Client: How does a binder grip a patch made largely of glycines and small polar side chains? That is the problem posed by this Paenibacillus protein, which contains a C-terminal domain of the DNA mimic DMP19. The binder is a 68-residue minibinder.

Target: MLEQVSDSKRYKGEIKIIFSKDYIFQRYDTDREKISEMLIAMSRNNRTFESLNESERTLSLACRLDGEIGNGGLSQYFLNSEGVYIEETIKCLQSLNAHEHRKIFDQASTAYLSNEDEETKYKYWSDLTEKYDRIDYNLIYKLLIEFVRNHWNDFE

Starting binder: MDQEGIEKFLDFLRKNRTFEALADNDAEIRKNNEELNRAEAEGKLTEEQKKEFREAREYYTRARILGR

Predicted starting complex, target first:
């Protein structure tokens, strides 16, 4: 999934530069910018999700969830992921102490795994996406930064 | 959403595949993506439309995640 990030503007037509965590944290001001640059660095050399360590996977999964919800709601997350990372994503959100995000994701995942018809699932996911939107949009990035600082040696 | 609506939104996604378009149209893109997600689940997209929509989703989600 994150192997598609290798098509970034930085890769195409530019010198390939891999930023260290120290440079990223010094260079960029916002939590979101720092996390985005960490993800770019993690995707270097077309690394697969399976090659990532547990801390790197936590960033990858949380940002995938947040990005999919922002771009197309919870319905998009499940359409793309096909539910493959539900359990690991729940563990990821626990590790981040992202309790509000985890609660919503638990409810959405339960619906995904249920026998409800598609119309019921999609309406429910739309309602849950509205609840997700009410969470401070910066909170998950703040929690990700705290996680990175607490697991500093797991990142390059 | 009918075929005319599906094609209009896919055309929009095709023509506006930049981070600036995402930033300028964030709410509209999400609203229409939710409708297309449901249309795909209901079997309303052709194989060509599903392929194009998947490529668009991958681009816009990546752009949002990476901030570029």
């Amino acid at each position: 999934m994150l192997e598609q990030v290798s098509d970034s503007k930085r890769y195409k037509g530019e010198i390939k530069i891999i930023f260290s965590k120290d440079y990223i944290f010094q260079r960029y001001d916002t939590d979101r910018e720092k996390i985005s640059e960490m993800l770019i660095a993690m995707s270097r050399n077309n690394r697969t999700f399976e090659s990532l360590n547990e801390s790197e996977r936590t960033l990858s999964l949380a940002c995938r969830l947040d990005g999919e919800i922002g771009n197309g709601g919870l319905s998009q997350y499940f359409l793309n992921s096909e539910g493959v990372y539900i359990e690991e994503t729940i563990k990821c959100l626990q590790s981040l102490n992202a309790h509000e995000h985890r609660k919503i994701f638990d409810q959405a995942s339960t619906a995904y795994l249920s026998n409800e018809d598609e119309e019921t699932k999609y309406k429910y996911w739309s309602d849950l996406t509205e609840k997700y939107d009410r969470i401070d949009y910066n909170l998950i990035y703040k929690l990700l930064i705290e996680f990175v600082r607490n697991h500093w040696n797991d990142f390059e | 959403m009918d075929q005319e609506g599906i094609e209009k939104f896919l055309d929009f996604l095709r023509k506006n595949r930049t981070f600036e378009a995402l930033a300028d149209n964030d709410a509209e893109i999400r609203k229409n993506n939710e409708e297309l997600n449901r249309a795909e689940a209901e079997g309303k997209l052709t194989e060509e439309q599903k392929k194009e929509f998947r490529e668009a989703r991958e681009y816009y989600t990546r752009a949002r995640i990476l901030g570029r």

Consultant: Glycine leaves backbone exposed for close packing and hydrogen bonds. The binder's second and third helices cover the target's stretch from Gly67 to Asn80, including a loop at Gly72 and Gly73. All structures and outcomes here are computed predictions, and none comes from an assay.

Client: The binder's Glu40, in helix 2, rests against target Leu79. Does E40Q make it attach better?

Consultant: No, it is predicted to attach less well. Gln40 still touches Leu79, so the lost negative charge may matter, although no charged partner is evident.

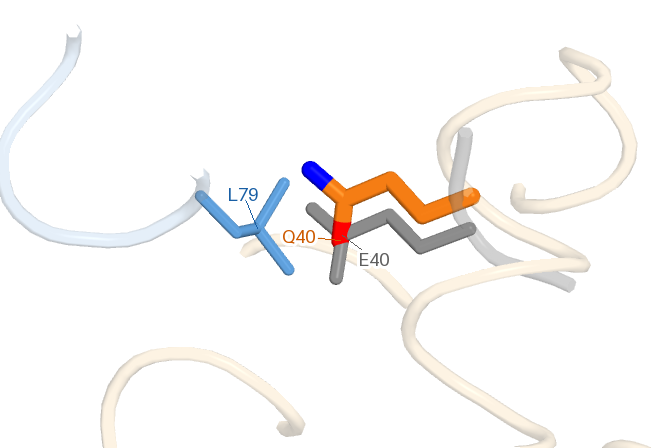
E40Q beside target Leu79, with the old side chain gray, the new one orange and target residues blue. Throughout, dashed lines are the polar contacts of just the one model drawn; the text follows the consensus of the predictions, so the two can differ.

Client: Does binding survive A23L with Y60F? Binder Ala23, in helix 2, has no lasting target contact, and Tyr60, in helix 3, just grazes target Asn71.

Consultant: Yes, and it is predicted to improve, so this design becomes the incumbent. Leu23 stays clear of the target, while Phe60 packs against Asn71 and hydrogen-bonds to it through its own backbone. Losing the hydroxyl may let the ring settle closer, but neither mutation can be credited alone.

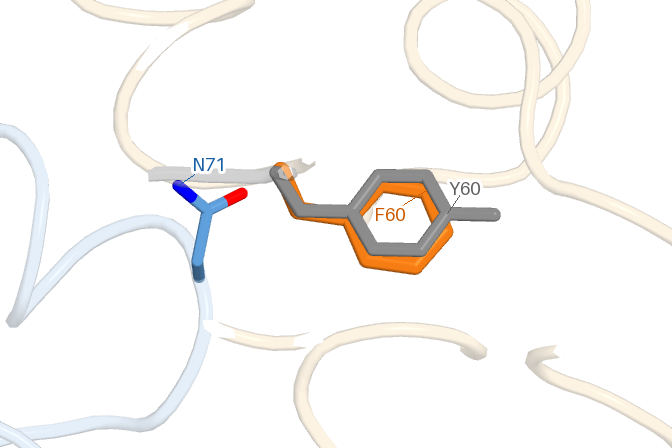
Y60F beside target Asn71.

Client: Binder Arg30, in helix 2, hydrogen-bonds to the backbone of target Ile69 and Gly70, touches Asn71 and Gly72, and forms a salt bridge with Asp133. Does R30Q destabilize the association?

Consultant: Yes, the modelled association is less stable. The binder sits differently, with Gln30 off the target. A neutral, polar amide apparently offers little in place of arginine's contacts.

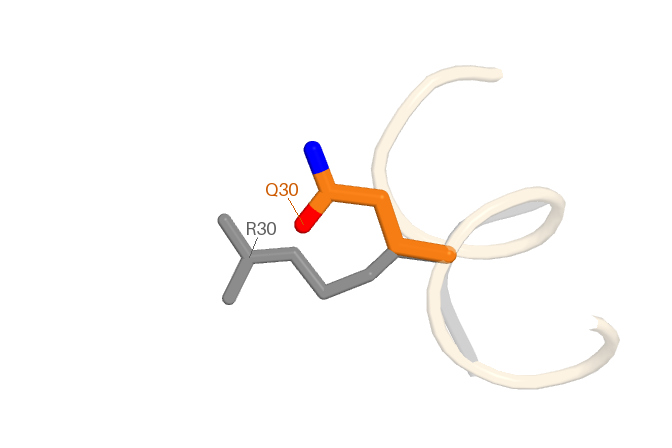
R30Q, with the two designs superimposed.

Client: Does R30L with F60D attach better? It replaces both that arginine and the ring on target Asn71.

Consultant: No, predicted attachment is far weaker. The binder shifts, neither new residue holds a contact, and its Glu34, Arg57 and Thr61 lose packing too. This design alone cannot separate the two effects.

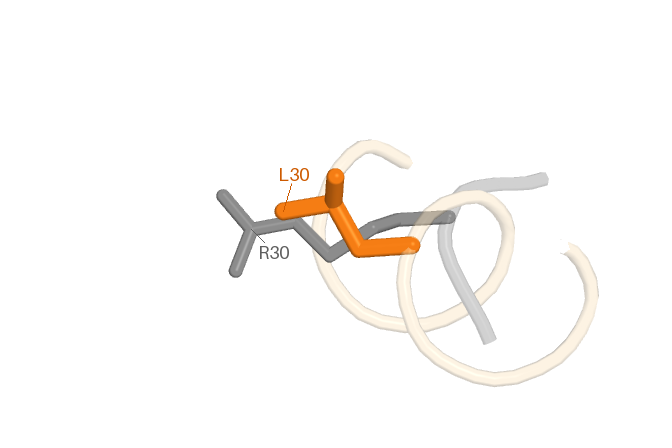
R30L in the design that also carries F60D, superimposed on the incumbent.

Client: Binder Arg54, in helix 3, has no regular partner on the target. Does binding survive R54K intact?

Consultant: Yes, predicted binding is about the same. Lys54 keeps the charge and also stays off the target. The incumbent stands.

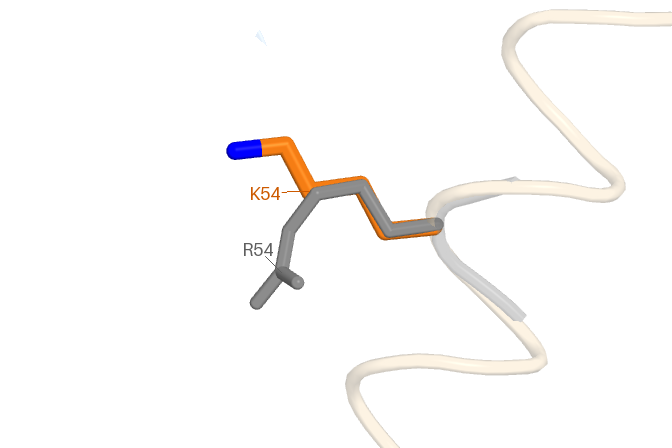
R54K on the binder.

Client: Binder Glu34, in helix 2, lies against target Gly72. Does E34W make the complex less stable?

Consultant: No, computed stability is about the same, and the mutation is not kept. Trp34 spreads over target Gly73, Ser75, Tyr122, Trp125 and Ser126. There is room for a large ring, but its packing may only repay the loss of the carboxylate.

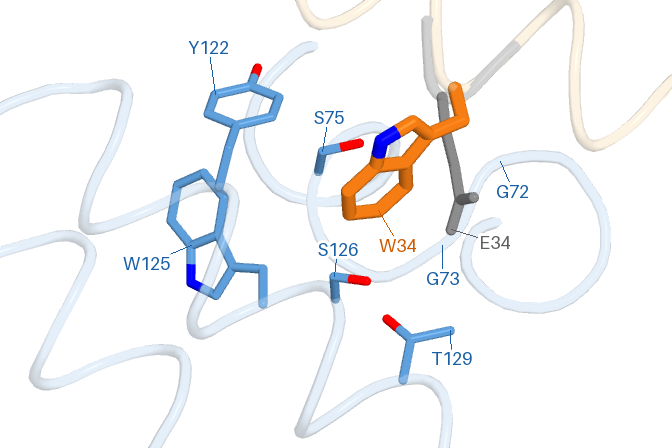
E34W among target Gly72, Gly73, Ser75, Tyr122, Trp125 and Ser126.

Client: Does R30L alone attach better? It gives up arginine's backbone hydrogen bonds and the bridge to target Asp133.

Consultant: Yes, it is predicted to attach better and becomes the incumbent. Leu30 simply packs on target Gly72, and a few other contacts lapse, including Phe60's hydrogen bond. Leucine probably covers the glycine without the cost of stripping water from a polar group, which glutamine would still pay. It also implicates F60D in the earlier pair's decline.

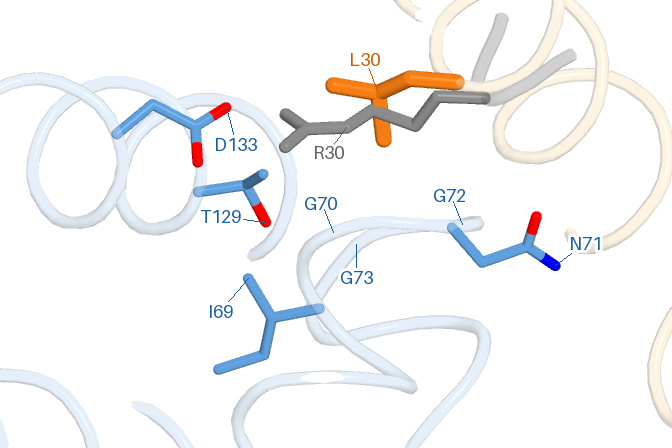
R30L near target Ile69 through Gly73, Thr129 and Asp133.

Client: Binder Ile29, in helix 2, only brushes target Asn71. Does binding survive I29V?

Consultant: No, it is predicted to weaken greatly, with no reliable placement of the binder. So light a contact does not explain that. Isoleucine's extra carbon may support the binder's own packing.

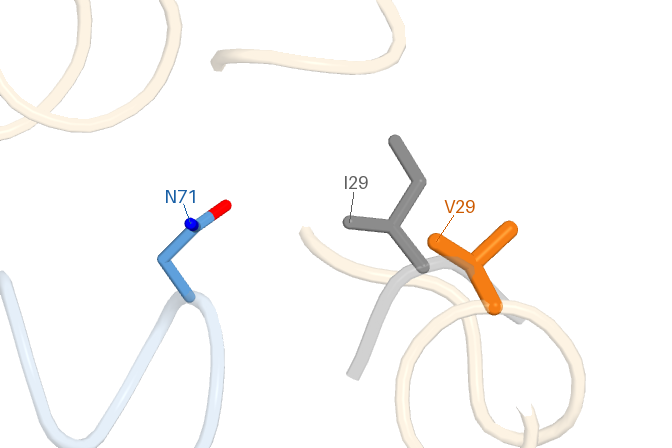
I29V near target Asn71, superimposed on the incumbent.

Client: Binder Arg57, in helix 3, lies along target Gln76, Leu79 and Asn80, hydrogen-bonding to Asn80. Does R57Y loosen the association?

Consultant: Yes, greatly, by prediction. Tyr57 hydrogen-bonds to target Glu68 and Asn80 and touches Gln76, but leaves Leu79. A flexible, positive side chain may suit this surface better than a rigid ring.

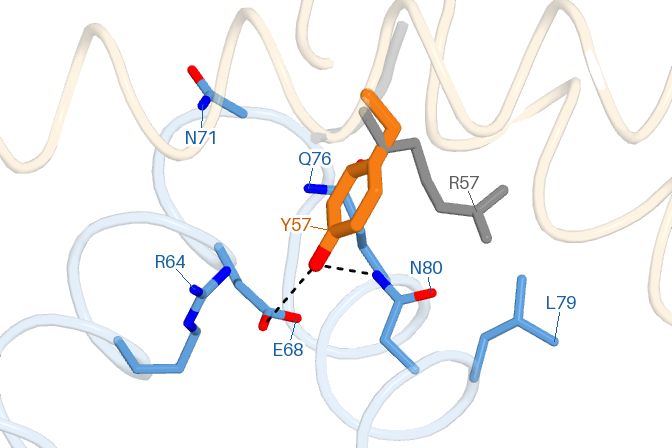
R57Y among target Glu68, Gln76, Leu79 and Asn80.

Client: Binder Thr61, in helix 3, packs against target Gly67 and Glu68 and hydrogen-bonds to Asn71 and Gln76. Does T61N attach better?

Consultant: No, modelled attachment is much poorer. Asn61 keeps those hydrogen bonds and adds one to Glu68, but loses Gly67. Threonine's compact fit against the glycine may be worth more than extra polar bonding.

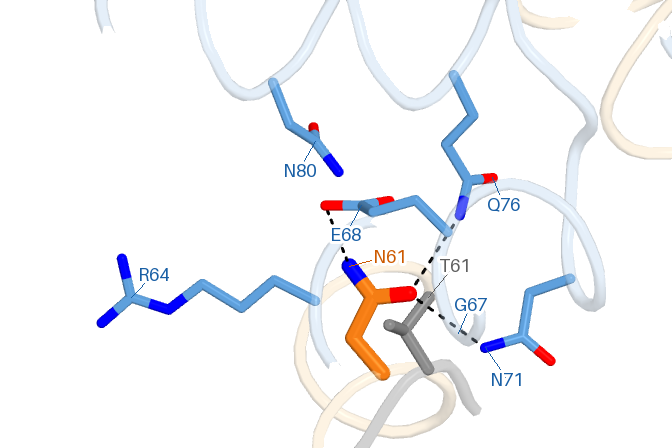
T61N among target Gly67, Glu68, Asn71 and Gln76.

Client: Binder Lys15, in helix 1, makes no sustained target contact. Does binding survive K15E?

Consultant: Yes, and the prediction improves, making this the incumbent. Glu15 stays off the target too, while binder Arg38 gains packing on target Glu119. The contacts do not show why, so the effect is probably indirect.

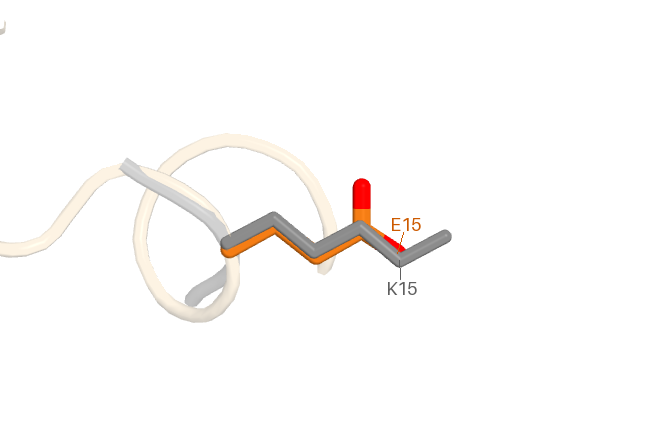
K15E on the binder.

Client: Binder Ala41, in helix 2, sits against target Tyr122. Does A41E destabilize the complex?

Consultant: Yes, it is computed to be far less stable. The binder takes a different position, with Glu41 out of contact. A spot that suits a methyl group probably cannot hold a longer, charged chain, especially near target Glu118 and Glu119.

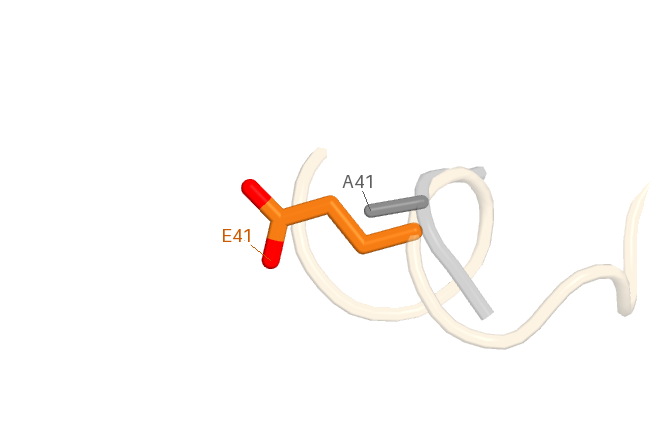
A41E, with the two designs superimposed.

Client: In this incumbent, binder Glu34 touches and hydrogen-bonds to target Ser126. Does E34A attach better?

Consultant: No, predicted attachment is far worse, and no dependable arrangement emerges. Alanine is presumably too short to reach the surface that both glutamate and tryptophan touch.

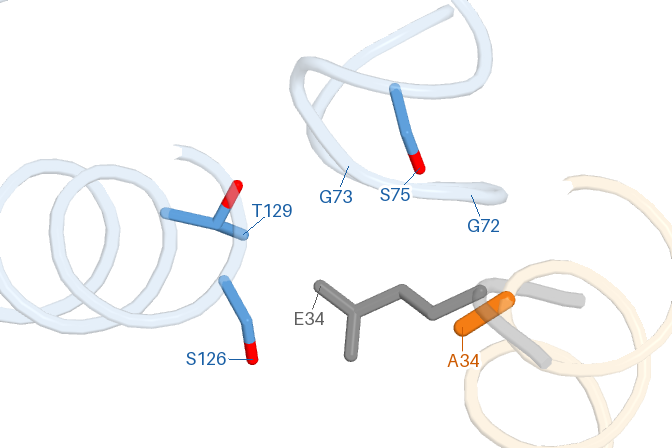
E34A near target Gly72, Gly73, Ser75, Ser126 and Thr129, superimposed on the incumbent.

Client: Binder Asn33, in helix 2, hydrogen-bonds to the backbone of target Asn71. Does binding survive N33Y?

Consultant: No, modelled binding weakens sharply. The binder shifts, and Tyr33 finds no lasting partner. The ring is probably too bulky where a small amide meets the backbone.

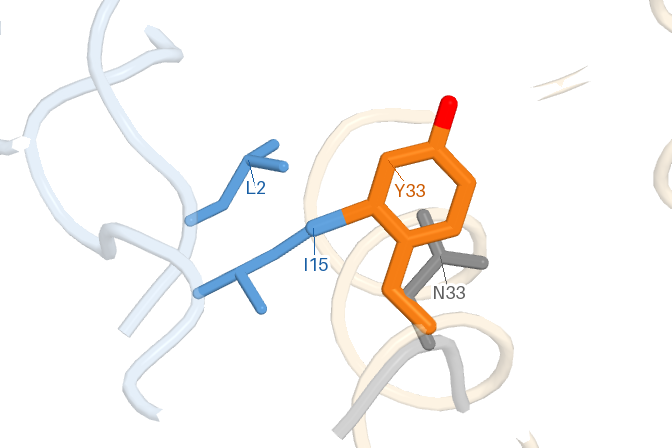
N33Y with target Leu2 and Ile15, the two designs superimposed.

Client: Back to binder Glu40, against target Leu79: does E40K make the association less stable?

Consultant: Yes, much less stable in the prediction, which gives no trustworthy position for the binder. Since removing the charge hurts and reversing it hurts more, this position seems to prefer an acid, perhaps to balance nearby positive residues on the binder.

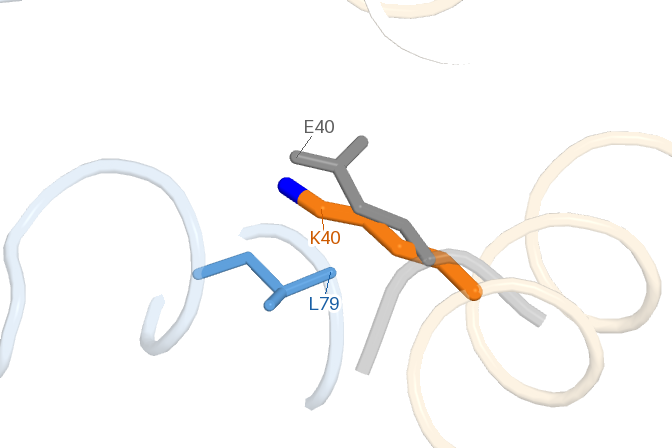
E40K beside target Leu79.

Client: Does E34K, replacing the glutamate bonded to target Ser126, attach better?

Consultant: No, it is expected to attach far less well, again without a reliable placement. Lysine has the length, but may supply neither glutamate's hydrogen-bond acceptor nor tryptophan's broad packing.

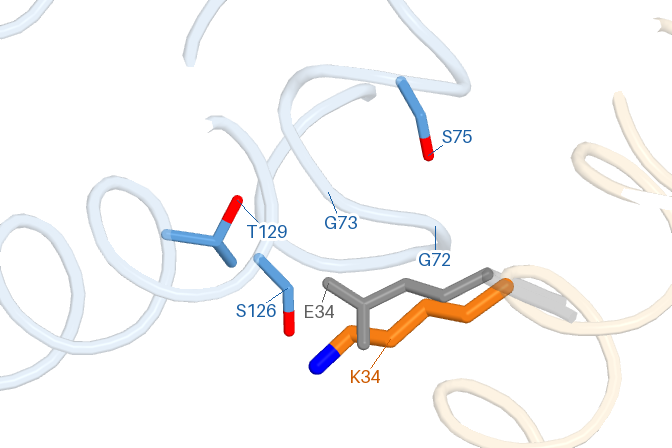
E34K near target Gly72, Gly73, Ser75, Ser126 and Thr129, superimposed on the incumbent.

Client: Does binding survive L30V with R64T? Binder Leu30 now touches target Gly72 and Thr129. Binder Arg64, in helix 3, packs on target Gly67 and Gly70 and hydrogen-bonds to Gly70's backbone, while its own backbone bonds to target Arg32.

Consultant: No, predicted binding falls steeply. Val30 touches only target Asn71, and Thr64 keeps only Gly67. A new salt bridge from binder Lys31 to target Glu130 does not compensate. Both replacements may be too short, though their shares cannot be separated.

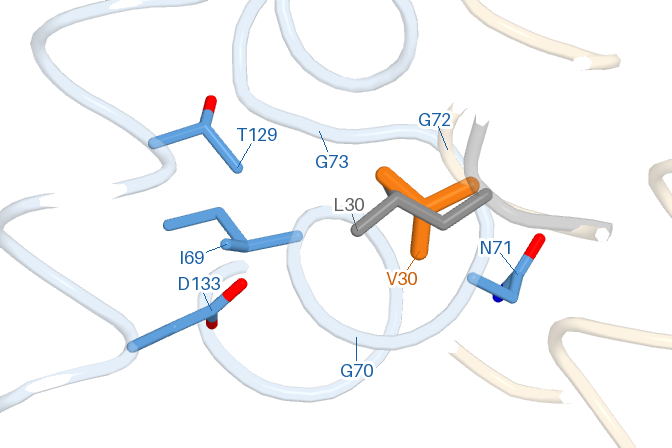
L30V, from the design that also carries R64T, near target Asn71, Gly72 and Thr129.

Client: Does L30F with E34D destabilize the complex? These replace the leucine on target Gly72 and Thr129 and the glutamate on Ser126.

Consultant: Yes, the computed loss is large. Phe30 lies along target Gly70 through Gly73, and Asp34 bonds to Tyr122 instead. Binder Asn33 trades Asn71's backbone for its side chain, and binder Asn37 loses target Ser75. Either mutation, or both, may disturb how helix 2 meets the loop.

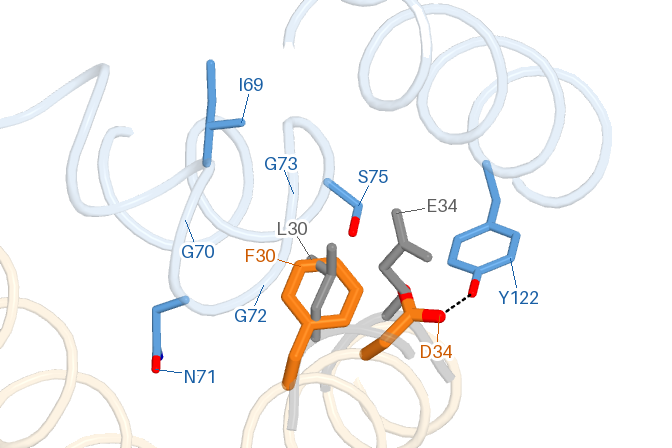
L30F and E34D near target Ile69 through Gly73, Ser75 and Tyr122.

Client: With binder Glu40 still against target Leu79, does E40Q attach better in this incumbent?

Consultant: No, it is again predicted to attach less well. Gln40 retains Leu79, but binder Glu34 loses its hydrogen bond to target Ser126, and binder Arg57 its packing on Asn80. That supports a preference for negative charge here.

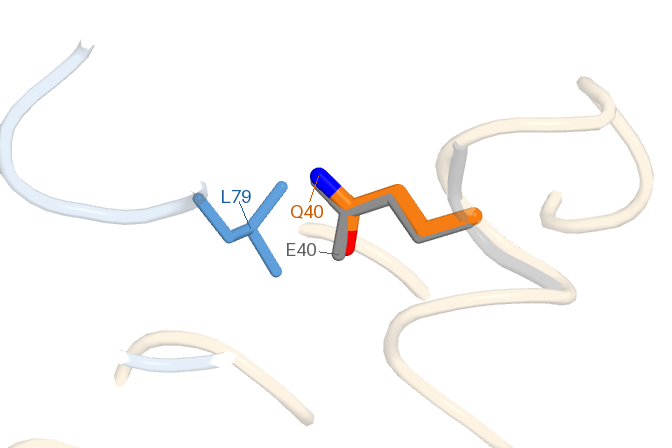
E40Q beside target Leu79.

Client: Which design comes out best overall?

Consultant: The incumbent carrying K15E, A23L, R30L and Y60F. It is predicted to bind far better than the start, with a confidently modelled interface.

Its sequence: MDQEGIEKFLDFLRENRTFEALLDNDAEILKNNEELNRAEAEGKLTEEQKKEFREAREYFTRARILGR

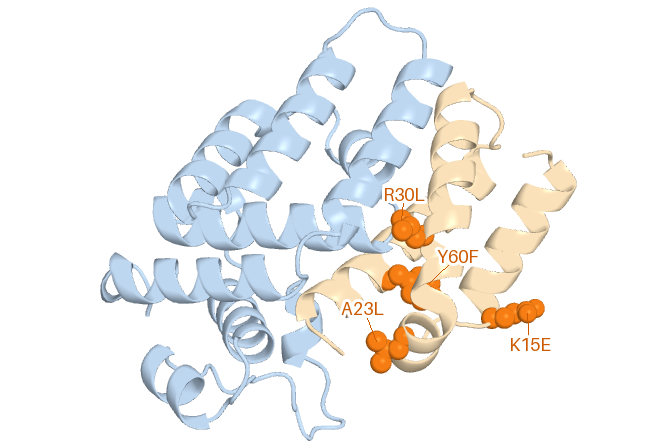
The final complex, with the target pale blue, the binder pale orange and the side chains that differ from the start as orange spheres.

Client: So what does this target want from a binder?

Consultant: The predictions favor a close fit around its glycines. On binder helix 2, that means leucine at 30 over target Gly72, small amides at 33 and 37 against the loop backbone, and alanine at 41 against Tyr122. They favor keeping Ile29, Glu40 and Glu34, although tryptophan is tolerated at 34 in a design with Arg30.

On helix 3, they favor the binder's long Arg57 across target Gln76, Leu79 and Asn80, and its compact Thr61 against Gly67. Binder Arg64 reaches target Gly70, and Phe60 is retained, but both are only changed alongside other mutations. Binder Ile65, Leu66 and Arg68 extend the interface to target Ser36, Ile40 and Glu37, respectively. Like Asn37, they are never varied.

The predictions disfavor bulk at 33, a ring at 57, glutamate at 41, lysine at 34 or 40, shortening 29 or 34, and polar amides at 30, 40 or 61. Extra hydrogen bonds or broader contact do not by themselves improve predicted binding.